The binder in this story covers a mostly helical surface on an RrF2 family transcriptional regulator from Bacillota. That surface mixes aromatic and aliphatic side chains with charged ones, and a few loops border it. The binder is a 122-residue nanobody, numbered sequentially along its chain rather than by an antibody scheme. All structures and binding effects here are computed, and none has been measured.

Target: MNKSTDYAIRILLYLGTKEGVWNTGDISKAMKIPEREASSLLKELTSVEVLKSTRGKHGGYTLSRNLENISMYDVISWTTKDTQIHACLKHPDECSRNYTESCKVRKCFRDLQVLVENKLQSITLDEFI

Starting nanobody: QVQLQESGGGLVQAGGSLRLSCAVSGSSFSSLIMDWYRQAPGKQRELVASLDTEGDAYYADSVKGRFTITRDNAKNTVYLQMNSLKPEDTAVYYCHARPPLGYKLPGHYRYWGQGTQVTVSS

Predicted structure:
């Protein structure tokens, strides 16, 4: 799990267990996340609409949905670009029909990818509070 | 924003066939991975089939060679063709939609349908 995923989980659990609207500085201090990293993640999480931002002197961030409706699948998707287990899943044309053993290997990793994805979907953030 | 509606369930004799449909309302259907799950009485829900955005399909071992998942992007519909049905295929079948892992879409696009009953009599 990369640092962005870990920090995003901290942000989401904090906002999901605290009442009110919390600014970047509050979240950074409470969850021990560098303020630059917290600011970047809060913008990203707002752009995917899991957070709502409020402007003004008392502005900040709140969750747009309950923790039970946020899965590890979601958090990884928001914080990680490269999620394929094997390179041939990124480049399907590398699995030529002329190379039957290569197609079997690709199929094995495809099946594994689906199983991992299914498991990640079953893990929700309310399980960590 | 996304709603899923399954249809095509019913009662069928062992060895028979059914085709389930799942109509997906909302935008971005062609960008979604479509899954079929099933849940028999007293059992946990299990993944039956998955069709990604590139047309690659996954099937659980229990249904390989008998079930086929397809999609029609023009109709925003995914199908599950179920052939050579067995009594153990009896379950409520659920349609599920999700963006690919690592895909950043605004809003919440992981959705479940309401389910459709499939009953296979011996």
């Amino acid at each position: 799990m990369n640092k962005s995923t870990d920090y995003a989980i901290r942000i989401l659990l904090y906002l999901g267990t605290k009442e009110g609207v919390w600014n970047t500085g509050d979240i950074s201090k409470a969850m021990k996340i560098p303020e630059r990293e917290a600011s970047s993640l809060l913008k990203e999480l707002t752009s995917v609409e899991v957070l709502k931002s409020t402007r003004g002197k008392h502005g900040g961030y709140t969750l747009s949905r309950n923790l039970e409706n946020i899965s590890m699948y979601d958090v990884i998707s928001w914080t990680t670009k490269d999620t394929q287990i094997h390179a041939c899943l990124k480049h399907p044309d590398e699995c030529s029909r002329n190379y039957t053993e290569s197609c079997k290997v690709r199929k094995c990793f495809r099946d594994l990818q689906v199983l991992v994805e299914n498991k990640l979907q079953s893990i929700t953030l309310d399980e960590f509070i | 924003q996304v709603q899923l509606q399954e249809s095509g369930g019913g009662l069928v004799q062992a060895g028979g066939s059914l085709r389930l449909s799942c109509a997906v309302s909302g935008s971005s259907f062609s960008s979604l991975i479509m899954d079929w799950y099933r849940q028999a009485p007293g059992k946990q829900r299990e993944l039956v089939a998955s069709l990604d955005t590139e047309g690659d399909a996954y099937y659980a071992d229990s249904v390989k060679g008998r079930f086929t998942i397809t999609r029609d992007n023009a109709k925003n519909t995914v199908y599950l063709q179920m052939n050579s049905l067995k009594p153990e295929d009896t379950a409520v079948y659920y349609c599920h939609a999700r963006p690919p892992l690592g895909y950043k879409l605004p809003g919440h696009y992981r959705y479940w349908g309401q389910g459709t009953q499939v009953t296979v009599s011996s």

Each design is compared with the reference, the best one so far, which is initially the starting nanobody. Substitutions always belong to the binder.

We begin with A57T, at a CDR2 alanine that has no steady contact with the target. Its predicted effect on binding is neutral. The threonine only grazes the target's Arg110 and Asp111, probably too lightly to matter, and the reference stays.

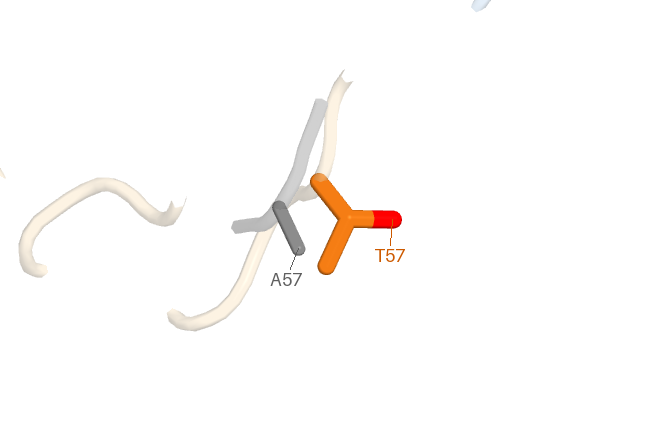
A57T, with no target residue near enough to draw; close-ups show old side chains in gray, new ones in orange and target residues in blue. Throughout, dashed lines are the polar contacts of just the one model drawn; a bond that most other predictions lack is treated as absent in the text.

G102A+G107I replaces two CDR3 glycines. The backbone of Gly102 hydrogen-bonds to the target's Ser77, and that of Gly107 to its Val48, Glu49 and Arg65. According to the prediction, the pair makes the binder worse at holding the target. Ile107 packs against the target's Arg65, Ile70, Asp74 and Trp78, but both glycines' hydrogen bonds are gone. Those losses may outweigh the new packing, though neither substitution can be blamed alone.

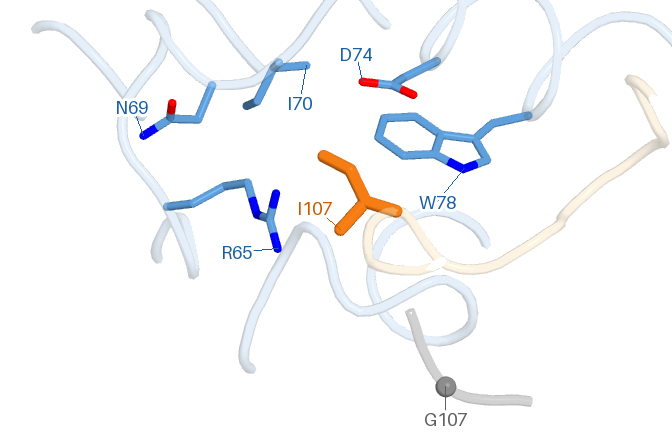
G107I among target Arg65, Asn69, Ile70, Asp74 and Trp78, with the old binder laid onto the new pose.

D56N+P106A alters CDR2's Asp56, which forms a salt bridge with the target's Arg106, and CDR3's Pro106, which rests on its Glu49. The change increases predicted affinity, and this design becomes the reference. Asn56 lies against the target's Arg110, while Ala106 touches both Val48 and Glu49. Removing proline's rigid ring may let the loop settle better, but the credit cannot be divided.

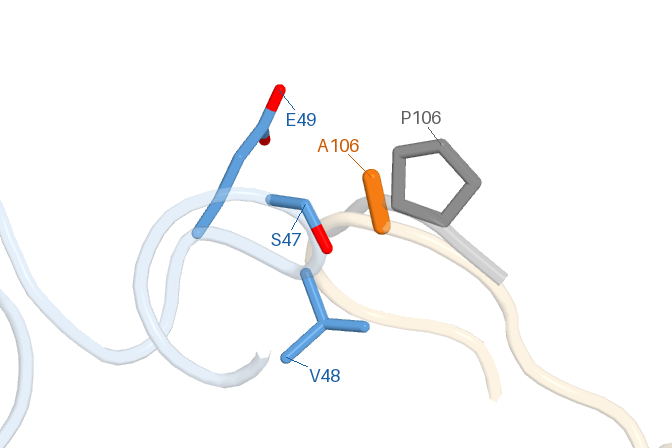
P106A beside target Ser47, Val48 and Glu49.

In A57T+G107M, the backbone of Ala57 starts out hydrogen-bonded to the target's Lys107, and the binder's Gly107 still has its three backbone partners. In modelled binding, the pair is neither a gain nor a loss, so it is set aside. Thr57 keeps its bond, while Met107 gives up glycine's bonds to pack on the target's Val50, Arg65, Asp74 and Trp78. The trade may be roughly even in this setting.

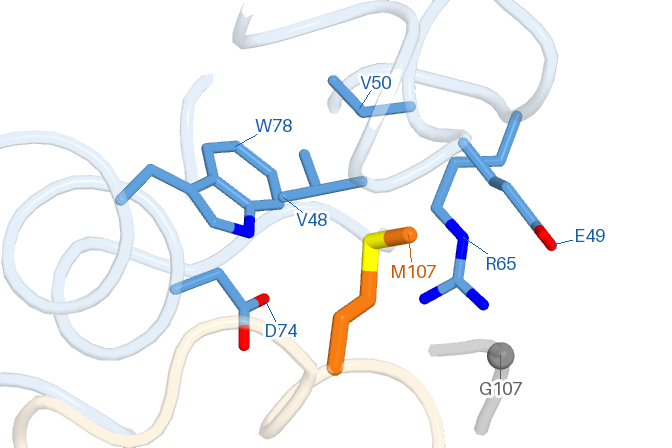
G107M among target Val48, Glu49, Val50, Arg65, Asp74 and Trp78, with the old binder laid onto the new pose.

Y58K+Y103P removes two tyrosines. Tyr58 in CDR2 lies across the target's Asp111, Val114 and Leu115, whereas Tyr103 in CDR3 just brushes its Ser77. With both substitutions in place, predicted binding falls sharply, and the complex can no longer be modelled with confidence. Lysine may be a poor cover for a partly hydrophobic patch, or proline may distort CDR3.

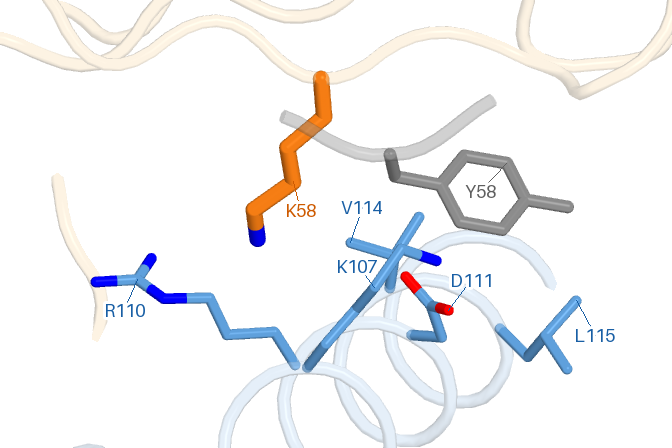
Y58K near target Lys107, Arg110, Asp111, Val114 and Leu115.

P99L+G107M pairs the methionine with a change at CDR3's Pro99, whose backbone hydrogen-bonds to the target's Tyr73. Gly107 again starts with bonds to the target's Val48, Glu49 and Arg65. From what the model says, the pair likely enhances binding, and it becomes the reference. Leu99 keeps the backbone bond, and Met107 packs as it did before. Elsewhere, the binder's Leu101 reaches the target's Leu120, and Ala106 moves from Glu49 to Tyr73. Since methionine brought no gain alongside A57T, replacing the proline may help the loop accommodate it.

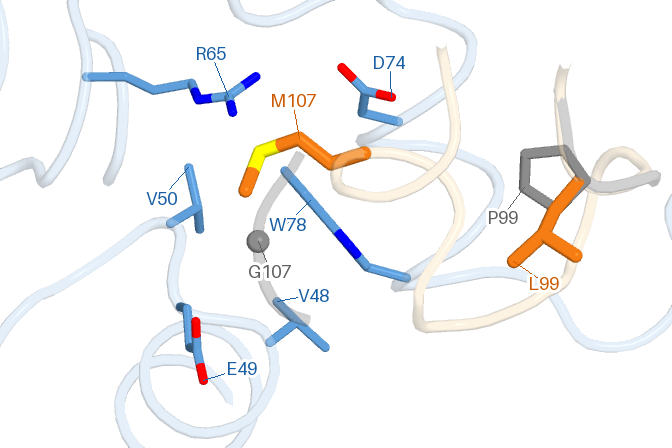
G107M and P99L, with target Val48, Glu49, Val50, Arg65, Asp74 and Trp78 drawn and the old binder laid onto the new pose.

K104R changes a CDR3 lysine that forms a salt bridge with the target's Glu44 and hydrogen-bonds with its Trp78. The computed effect on binding is a large reduction, leaving no reliable pose. Arginine keeps the positive charge, so the site probably also depends on lysine's slimmer shape.

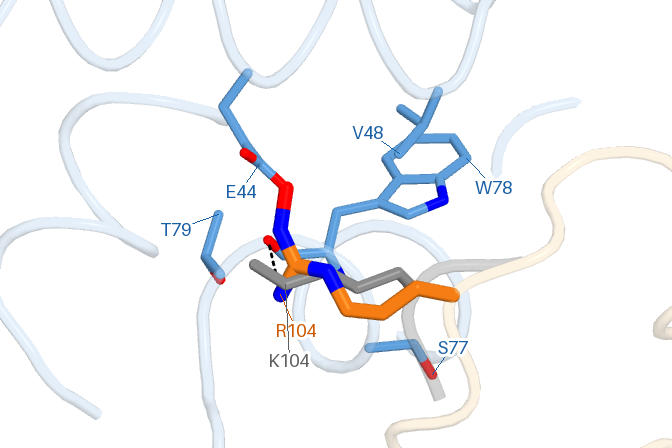
K104R near target Glu44, Val48, Ser77, Trp78 and Thr79.

Y58H+G102N revisits Tyr58, on the target's Asp111, Val114 and Leu115, and Gly102, bonded to its Ser77. The prediction is that the binder becomes far worse at holding the target, with no convincing placement. Histidine offers less hydrophobic surface than tyrosine, and asparagine could crowd a turn that suits glycine. Either might be responsible.

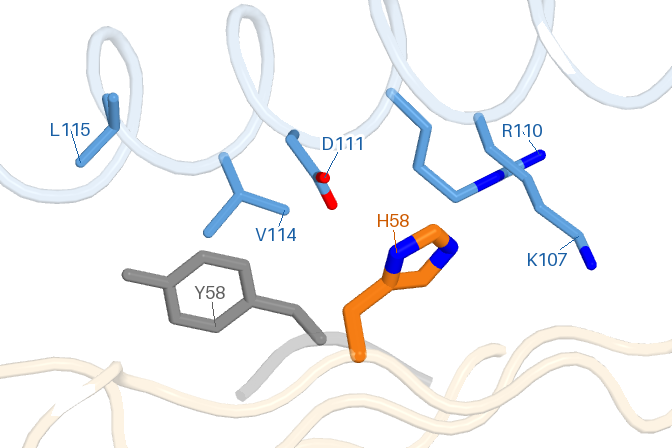
Y58H near target Lys107, Arg110, Asp111, Val114 and Leu115.

Y103W enlarges the aromatic residue that brushes the target's Ser77. It greatly decreases expected affinity, and the pose becomes uncertain. Such a faint contact does not explain this, although the larger ring might disturb the shape of CDR3.

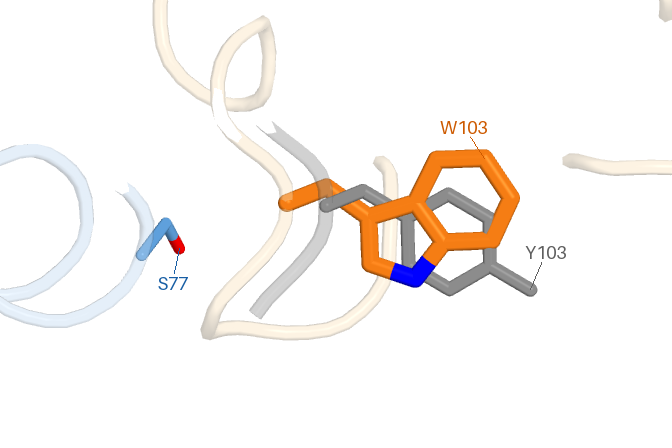
Y103W near target Ser77, with the variant laid onto the earlier design's pose.

Y103D puts a short, acidic side chain at that same lightly touching position. For predicted binding, this is an improvement, and it becomes the reference. Asp103 also only skims the target's Ser77, so direct contacts give no explanation. A small polar residue may simply suit this part of the loop.

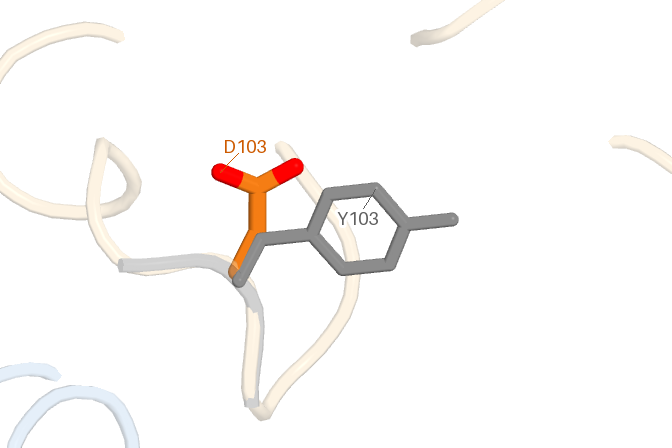
Y103D, with no target residue close enough to draw.

L99E+A106L changes two residues that meet the target's Tyr73, Leu99 through a backbone hydrogen bond and Ala106 through packing. With these in place, modelled binding drops steeply, and no dependable pose emerges. Leucine may be too bulky at 106, or glutamate's charge may be unwelcome at 99.

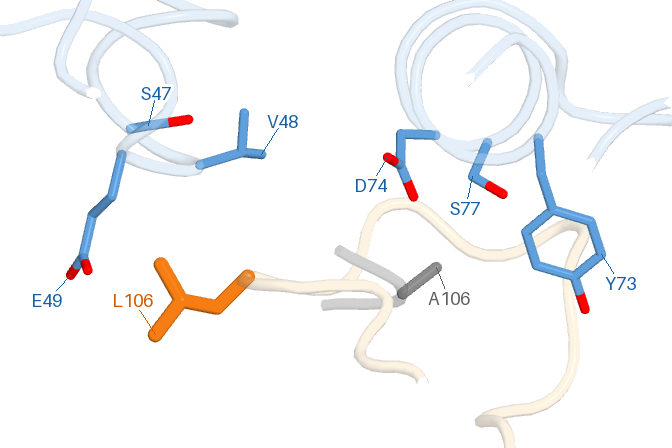
A106L near target Ser47, Val48, Glu49, Tyr73, Asp74 and Ser77, with the variant laid onto the earlier design's pose.

K104W replaces the lysine that pairs with the target's Glu44, packs on Val48 and bonds to Trp78. The model says this likely diminishes binding by a wide margin, and it cannot place the binder confidently. Tryptophan removes the charge and adds bulk. Together with the arginine result, this suggests a site that needs a slender cation.

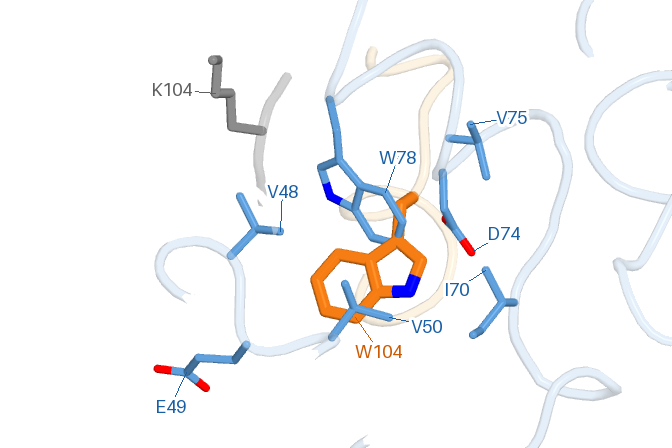
K104W near target Val48, Glu49, Val50, Ile70, Asp74, Val75 and Trp78, with the variant laid onto the earlier design's pose.

R98S shortens a CDR3 arginine that hydrogen-bonds to the target's Tyr73 and forms a salt bridge with its Glu117. The predicted effect is a large reduction in binding, again without a trustworthy pose. Serine is uncharged and presumably too short to link those partners.

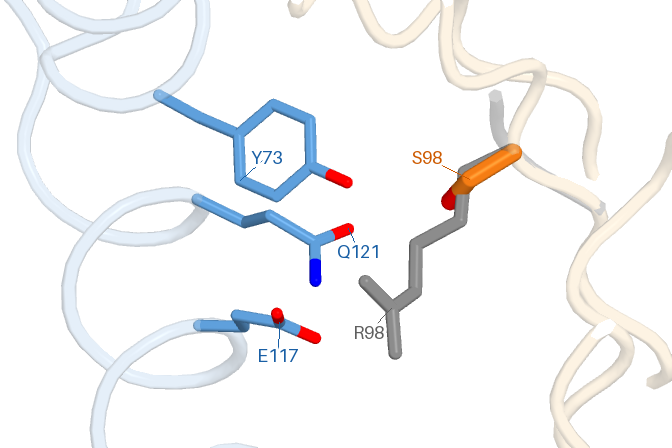
R98S near target Tyr73, Glu117 and Gln121, with the variant laid onto the earlier design's pose.

R110T changes the binder's own Arg110, in CDR3, which hydrogen-bonds to the target's Ser71. According to the prediction, the binder holds the target less well. Thr110 packs on the target's Tyr73 and Gln121, but that apparently fails to make up for the lost bond and the lost positive charge near its Asp74.

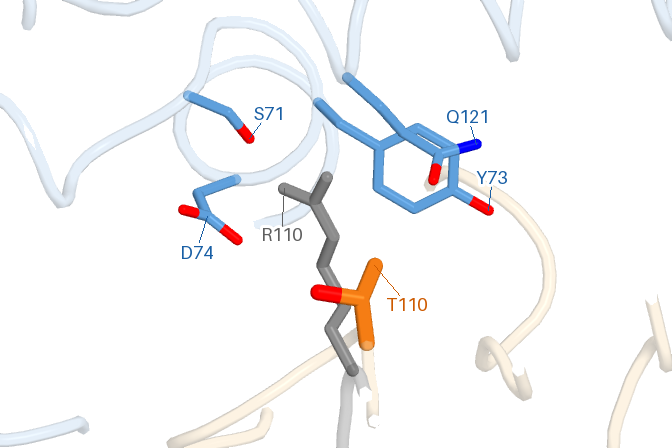
R110T among target Ser71, Tyr73, Asp74 and Gln121.

M107G restores glycine where methionine packs on the target's Val50, Arg65, Asp74 and Trp78. The reversal greatly decreases computed affinity. Gly107 recovers only the backbone bond to Arg65. This isolates the methionine's contribution and suggests that, in the loop as it now stands, filling this site matters a great deal.

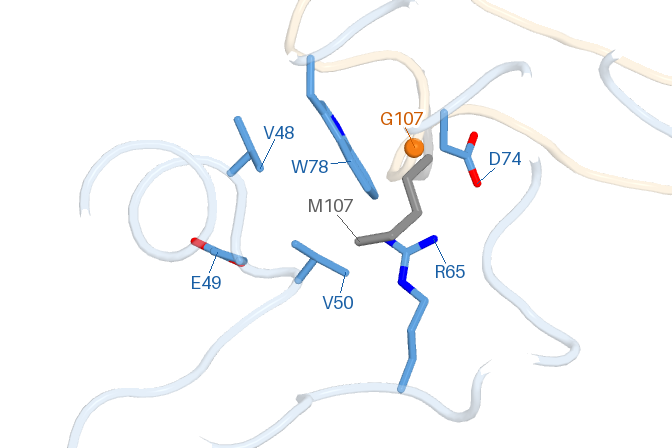
M107G among target Val48, Glu49, Val50, Arg65, Asp74 and Trp78.

The best design overall carries D56N+P99L+Y103D+P106A+G107M. It is predicted to bind far better than the starting nanobody, and its interface is modelled with confidence.

Final nanobody: QVQLQESGGGLVQAGGSLRLSCAVSGSSFSSLIMDWYRQAPGKQRELVASLDTEGNAYYADSVKGRFTITRDNAKNTVYLQMNSLKPEDTAVYYCHARLPLGDKLAMHYRYWGQGTQVTVSS

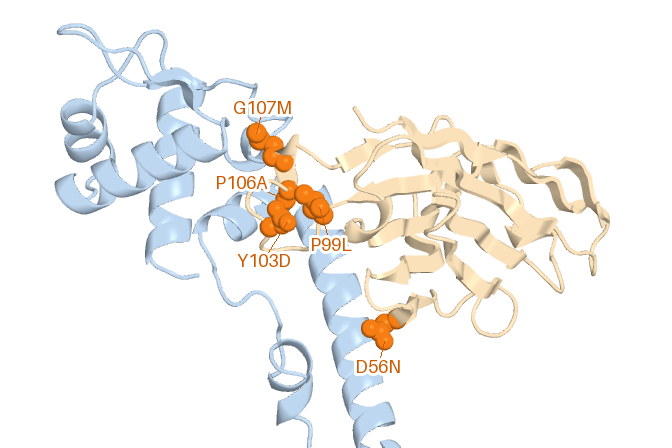
The final complex, with the target in pale blue, the binder in pale orange and side chains that differ from the start as orange spheres.

For this target, the predictions favor a CDR3 that combines precise charge pairing with hydrophobic packing. They call for arginine at binder position 98, facing the target's Tyr73 and Glu117, lysine at 104, facing Glu44, and arginine at 110, reaching Ser71. Methionine at 107 fills the site beside the target's Val50 and Trp78, at least with leucine at 99. The binder's Leu101, never varied, packs among the target's Tyr73, Ile76 and Leu120, while framework residues Tyr37 and Leu47 meet its Asn118.

The predictions also favor aspartate at binder position 103 and, on evidence from paired substitutions only, asparagine at 56, tyrosine at 58, glycine at 102 and alanine at 106. They argue against shortening either CDR3 arginine, putting tryptophan at 103 or 104, and emptying the methionine's site. Even swapping one positive residue for another at 104 is predicted to be costly.